User: The target is an ArsC/Spx/MgsR family protein from Lactococcus petauri, possibly just one domain of it.

Target sequence: MIKVYIRIGCTSCYNTIDWFEKYKIKIKIIDINDITKRDLITALSYTTNGTRDLVKQRNRVTNKSRNKLKLLNEMNFNEGLCYLKSNTDILRSPIVLDKEKIVVGYNRDELRMFLSPEYKKCIIH

Starting nanobody: DVQLQESGGGLVQAGGSLRLSCAASGSLNKFLKVGWWRQAPGKEREFVARIIGGSHIRLADSVKGRFTISIDSAENTLALQMNRLKPEDTAVYYCFAYSGDEYWGQGTQVTVSS

This is the structural model for those sequences.
Amino acid sequence: MIKVYIRIGCTSCYNTIDWFEKYKIKIKIIDINDITKRDLITALSYTTNGTRDLVKQRNRVTNKSRNKLKLLNEMNFNEGLCYLKSNTDILRSPIVLDKEKIVVGYNRDELRMFLSPEYKKCIIH
Amino acid sequence: DVQLQESGGGLVQAGGSLRLSCAASGSLNKFLKVGWWRQAPGKEREFVARIIGGSHIRLADSVKGRFTISIDSAENTLALQMNRLKPEDTAVYYCFAYSGDEYWGQGTQVTVSS
């Protein structure tokens, strides 16, 4: 099951949903603030740069969020995981997650990997 | 537990208009997606129109330019304005809401006579 974690008002989230609808690929849409600890662990396991790949850039956020990002940089893995679960406002959106891969943000090139025959066979009648 | 109730279906001549309404027992603004699906006899249920995040609208190609979807936040209703109806629009129309769980109305019959 492909999960798409979205934030209301997020244009990239809506573009990503529209992309999946265009290709008739079934997804589960989830509010990003409801992301589970288990899914955060799974997402981090697919990243190249760990939490850096999942969080907003410091120069593009409010002062409150910037302070949260600074604190995160000083945390170990377990501390950081718990912190992200409690501070989902610093997560990038959308986060597309399945058993095998992650896509962060609206990225049509990376999304093309979902056009494989096995994903098309998962369309529910 | 959310309950959805459609109204406004009926019999109409081709070229006519109908307005469907869906009342929800809970606030429609809390759903990630709301919309309308329809099912004609002998066919699978098909997409008509939906709103994501209260503002991001998509309509099926077969109804673009003829149908309009909207939310009335004051009345807490989801509406489908159907203009220039054709016999192929004949179906049971279902209200749909999604917030991790799927909620469906019981459906309202729309019949378009030639």

Where is the site?

Reply: It spans the target's helical Y14, I17, D18 and E21, strand residues I6 and K28 through D31, and nearby loops. Nanobody numbering is sequential, and replacements always refer to the nanobody. However plausible, all structures and binding effects here are predictions, not measurements.

User: Take the starting design as the template, meaning the best so far. With L32→T/R50→Y/I52→W, would binding stay the same?

Reply: No, predicted binding falls sharply, with no reliable pose. Originally, CDR1's L32 touches target I29 and I30, while in CDR2, R50 forms salt bridges with target D18 and E21, and I52 rests against target Y14 and I17. Lost charge, added polarity or extra bulk could each be responsible.

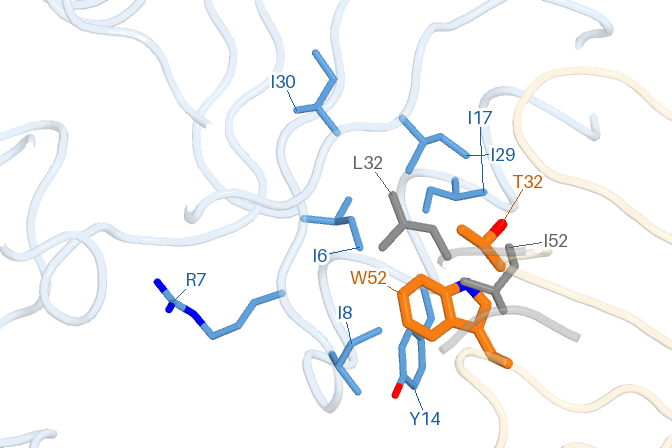
I52→W/L32→T near target Y14, I17, I29 and I30, with old side chains gray, new ones orange and target residues blue. Each close-up shows one of several predicted models, with close polar atoms joined by dashes; the text follows the consensus of the predictions, so the two can differ.

User: Would F31→L/I52→L/S99→H strengthen the grip?

Reply: Yes, in the prediction, so this becomes the template. L52 keeps target Y14 and I17, while positions 31 in CDR1 and 99 in CDR3 still make no lasting contact. Elsewhere, the binder's L32 reaches target I6 and its K33 pairs with target E21. The loops may settle better, but no single replacement can be credited.

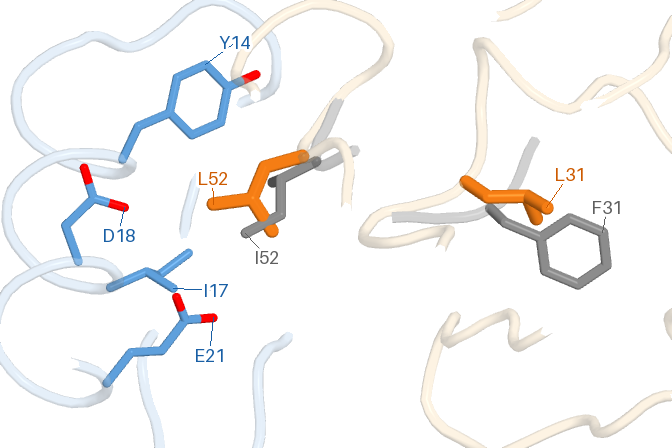
I52→L/F31→L with target Y14, I17, D18 and E21.

User: Tell me plainly whether H56→S helps or harms.

Reply: It harms predicted binding. CDR2's H56 lies against target Y14 and D18, hydrogen-bonding to D18. Serine keeps only Y14, probably because it is too short to reach the carboxylate.

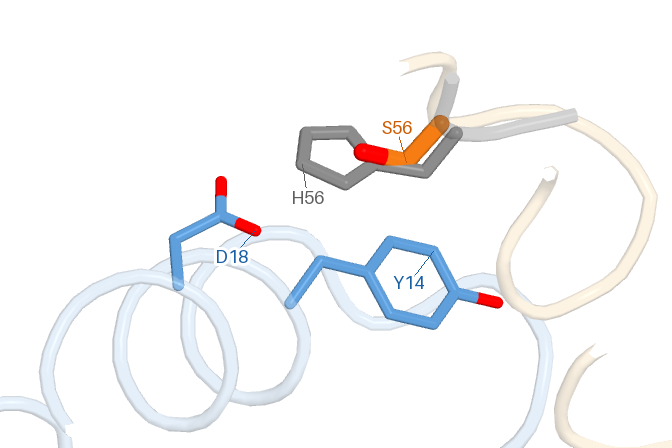
H56→S beside target Y14 and D18.

User: If L52→F/H56→Y/G100→Y were the only difference, would binding hold?

Reply: No, it is predicted to drop steeply. F52 adds target I6 and I29, Y56 preserves histidine's contacts, and CDR3's Y100 gains target I30, D31 and D34. But the binder's L32 loses I6 and I30, and its K33 loses E21. The bulky rings may displace CDR1.

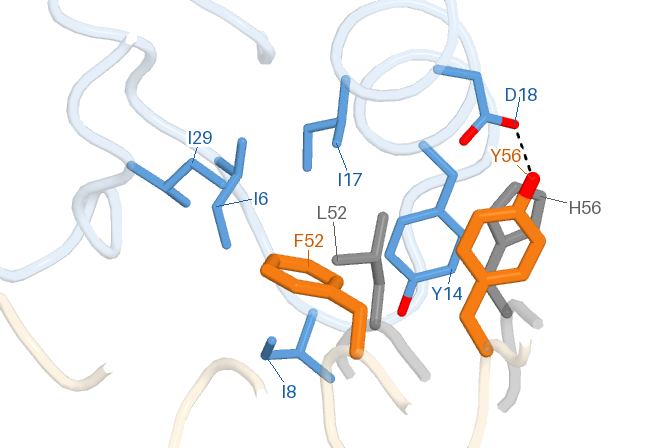
L52→F/H56→Y among target I6, Y14, I17, D18 and I29.

User: Would L52→I/S55→K/Y98→L tighten the hold?

Reply: No, the modelled grip is far weaker, and the pose uncertain. CDR2's S55 only grazes target Y14, but CDR3's Y98 touches target I29 and hydrogen-bonds to its backbone, which leucine's side chain cannot do. Isoleucine at 52 is compatible with the starting pose, making it a less likely sole cause.

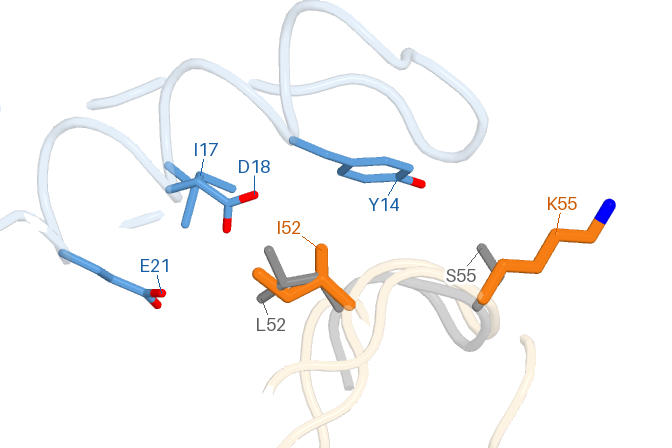
L52→I/S55→K near target Y14, I17 and D18.

User: Does R50→H/L52→F/G100→H help or harm?

Reply: It greatly harms predicted binding, leaving no dependable pose. Shorter and mostly neutral, histidine probably cannot replace arginine's bridges to target D18 and E21, and the other new rings may crowd the interface.

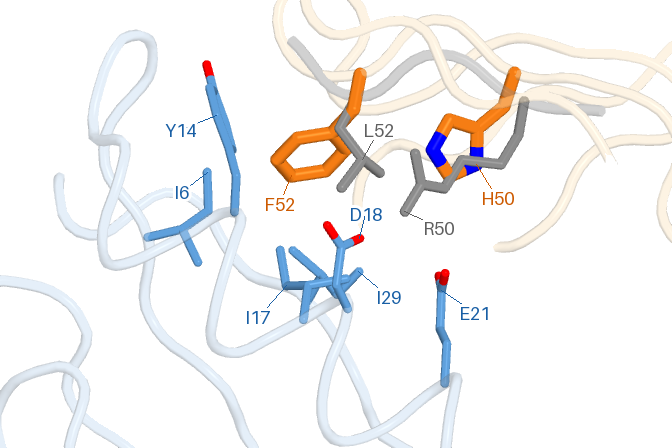
L52→F/R50→H near target Y14, I17, D18 and E21.

User: Would R50→S/S55→T/F96→M leave binding unchanged?

Reply: No, computed binding is much weaker. S50 loses both salt bridges, M96 in CDR3 loses phenylalanine's contact with target H125, and T55 still only skims target Y14. The binder's L32 gains target I8, but its R58 loses packing against E21. The missing charge is a likely contributor.

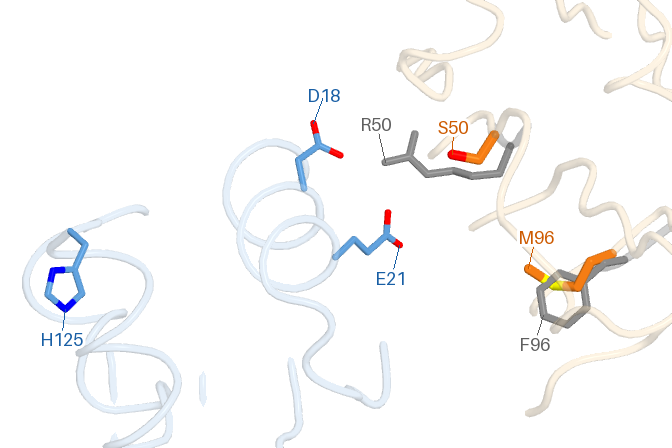
R50→S/F96→M with target D18, E21 and H125.

User: Would L32→I strengthen the grip?

Reply: Yes, predicted binding improves, making this the template. Isoleucine keeps the hydrophobic contacts with target I6 and I29 but drops I30, so the contacts alone do not explain the gain.

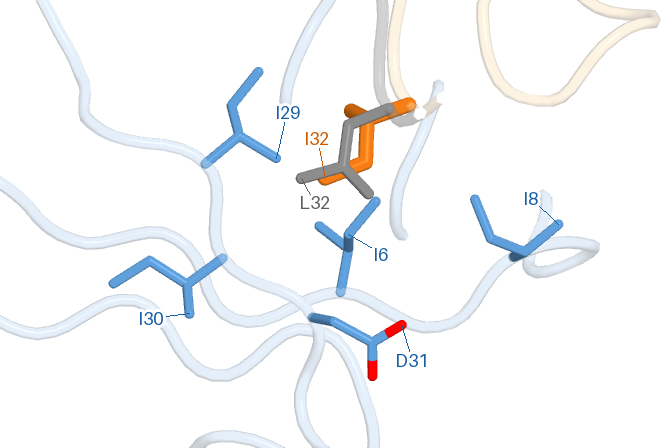
L32→I among target I6, I29 and I30.

User: Plainly, does L31→F/K33→R/H56→Y help or harm?

Reply: It harms predicted binding considerably. F31 loses a faint touch on target I8, R33 keeps the E21 bridge, and Y56 shifts its hydrogen bond from target D18 to N15. CDR2's R58 gains a bridge to D18 but loses packing on E21. This polar rearrangement may fit less well.

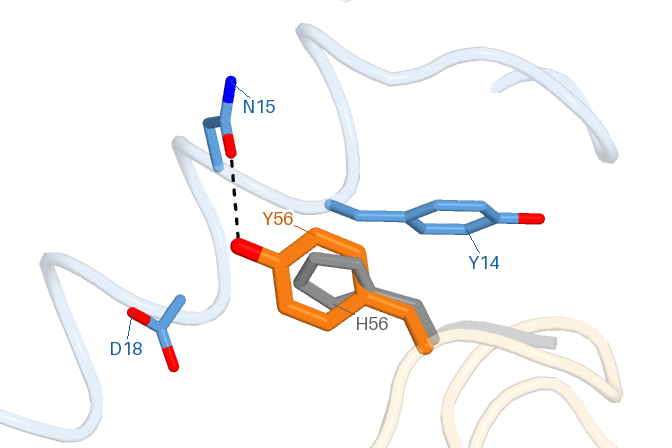
H56→Y beside target Y14, N15 and D18.

User: With K33→N/R50→H/R58→V, would binding remain the same?

Reply: No, it decreases in the model, and the pose changes. All three original residues form salt bridges with target E21. Now N33 hydrogen-bonds to target D18 and Y14's backbone, H50 meets I8 and Y14, and V58 touches I8. These contacts apparently cannot replace the charge pairing.

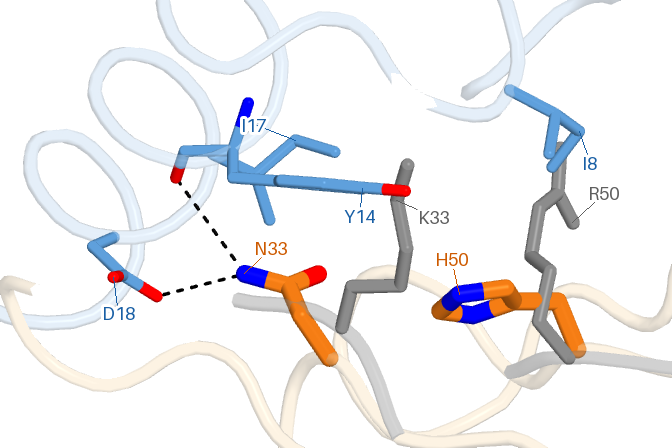
K33→N/R50→H, with the designs superimposed, near target I8, Y14 and D18.

User: Would I32→L/K33→R/H56→Y improve the hold?

Reply: No, the predicted hold is far weaker. L32 keeps target I6 and I29, and R33 keeps E21, but Y56 again switches to N15 and R58 shifts as before. The repetition casts suspicion on K33→R/H56→Y without separating the two.

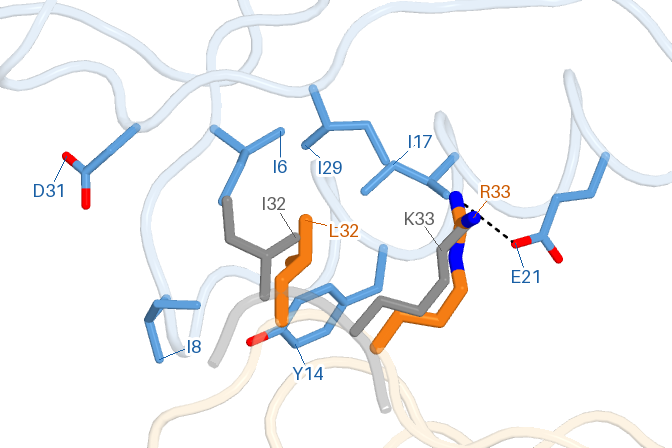
I32→L/K33→R with target I6, E21 and I29.

User: Is R50→Q/H56→P/Y98→W a help or a harm?

Reply: A large predicted harm, with no trustworthy pose. Glutamine lacks the charge for target D18 and E21, proline cannot donate histidine's hydrogen bond to D18, and tryptophan lacks tyrosine's hydroxyl near target I29. Any could matter.

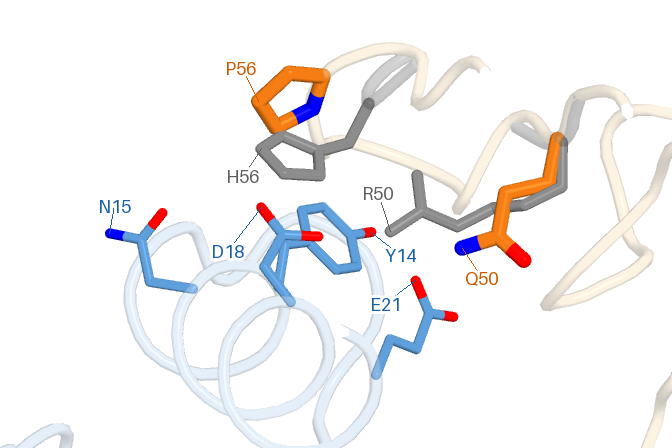
H56→P/R50→Q, overlaid on the template's pose, near target Y14, D18 and E21.

User: Would binding stay level with R50→H/H56→E/R58→Y?

Reply: No, it plunges in the prediction, and no clear pose emerges. Two arginines that pair with the target's acidic helix disappear, and glutamate replaces a partner of target D18, probably adding repulsion.

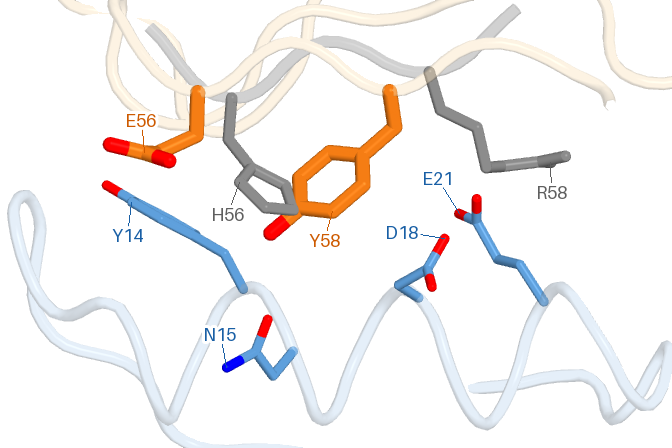
R58→Y/H56→E near target D18 and E21.

User: Would K30→S/I32→L/Y98→Q strengthen the grip?

Reply: Yes, modelled binding strengthens, and this becomes the template. CDR1's S30 brushes target I8, which lysine does not reach, and L32 spreads across target I6, I8, I29, I30 and D31. Q98 still touches target I29 but moves the hydrogen bond to I27's backbone. The binder's K33 also reaches I29, and its G100 forms a backbone-to-backbone hydrogen bond with that residue. Since isoleucine earlier outperforms leucine at 32, the benefit probably depends on the combination.

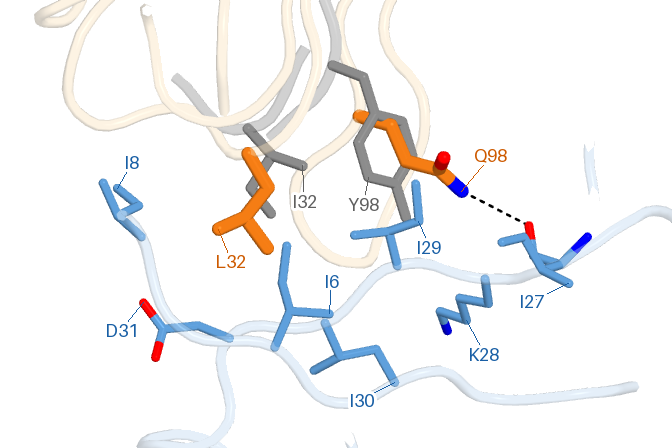
I32→L/Y98→Q along target I6, I8 and I27 through D31.

User: Tell me whether R50→S/G53→L/G100→R helps or harms.

Reply: It harms predicted binding badly, and the pose is unresolved. Serine cannot bridge target D18 and E21. Large side chains may also fit poorly at CDR2's G53, close to target I8 and Y14, and at G100, whose backbone meets target I29.

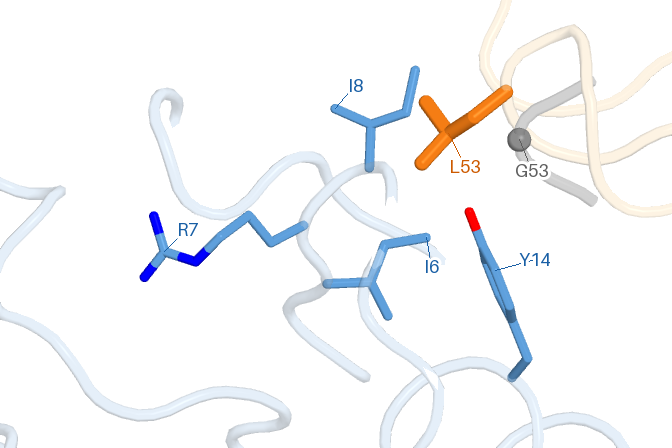
G53→L near target I8 and Y14.

User: If only S30→N/G53→N/D101→P changed, would binding hold steady?

Reply: No, a large decrease is predicted. N53 packs against target I8 and Y14 and hydrogen-bonds to Y14, N30 loses its light I8 contact, and CDR3's P101 only grazes target K28, like aspartate. The binder's L32 loses I8 and its H56 loses packing on D18, perhaps nudged aside by N53.

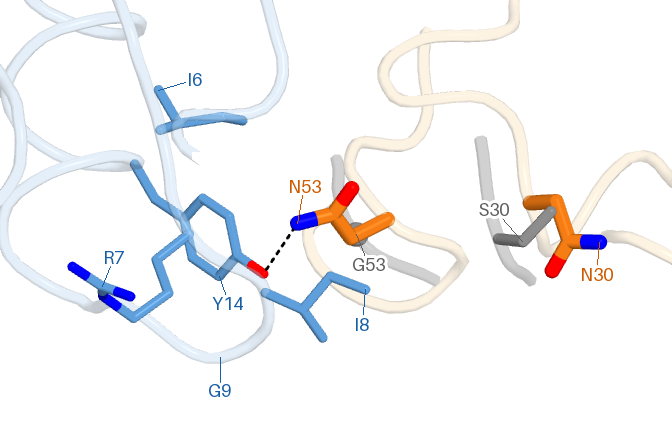
G53→N/S30→N beside target I8 and Y14.

User: Would G53→I/S55→N/R58→K tighten the grip?

Reply: No, the predicted grip weakens. I53 touches target I8 and hydrogen-bonds through its backbone to Y14, N55 leaves Y14, and K58 keeps the E21 bridge without arginine's packing. The binder's D101 gains a bridge to target K28, but L32 and H56 lose the same packing as in the previous round, again suggesting crowding at 53.

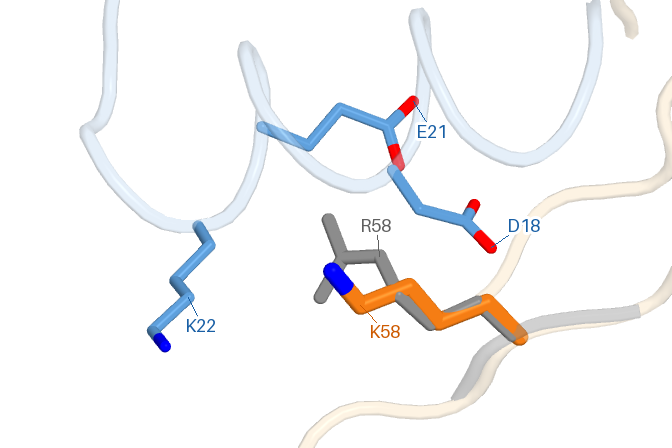
R58→K near target D18, E21 and K22.

User: Which design comes out best overall?

Reply: The one carrying K30→S/F31→L/I52→L/Y98→Q/S99→H, with leucine restored at 32. It is predicted to bind far better than the start, with a confidently modelled interface.

Its sequence: DVQLQESGGGLVQAGGSLRLSCAASGSLNSLLKVGWWRQAPGKEREFVARILGGSHIRLADSVKGRFTISIDSAENTLALQMNRLKPEDTAVYYCFAQHGDEYWGQGTQVTVSS

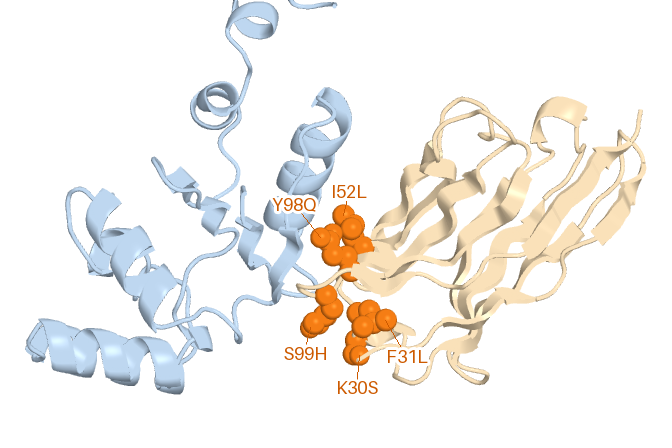
The whole final complex, with the target pale blue, the binder pale orange and side chains differing from the start as orange spheres.

User: What does this target want from a binder?

Reply: The predictions favor positive side chains at binder positions 33, 50 and 58, facing the acidic helix at D18 and E21. Histidine at 56 supplies a hydrogen bond to D18 and has the clearest support from a single replacement. Medium aliphatic residues suit 32, against target I6 and I29, and 52, against Y14 and I17. Along the target's strand, the favored design uses Q98 and G100 to hydrogen-bond to the backbone.

They argue against removing R50, shortening H56, placing aromatics at 52 or enlarging G53 and G100, although most of that evidence comes from combined replacements. Extra contacts are not expected to pay when they disturb the existing ones.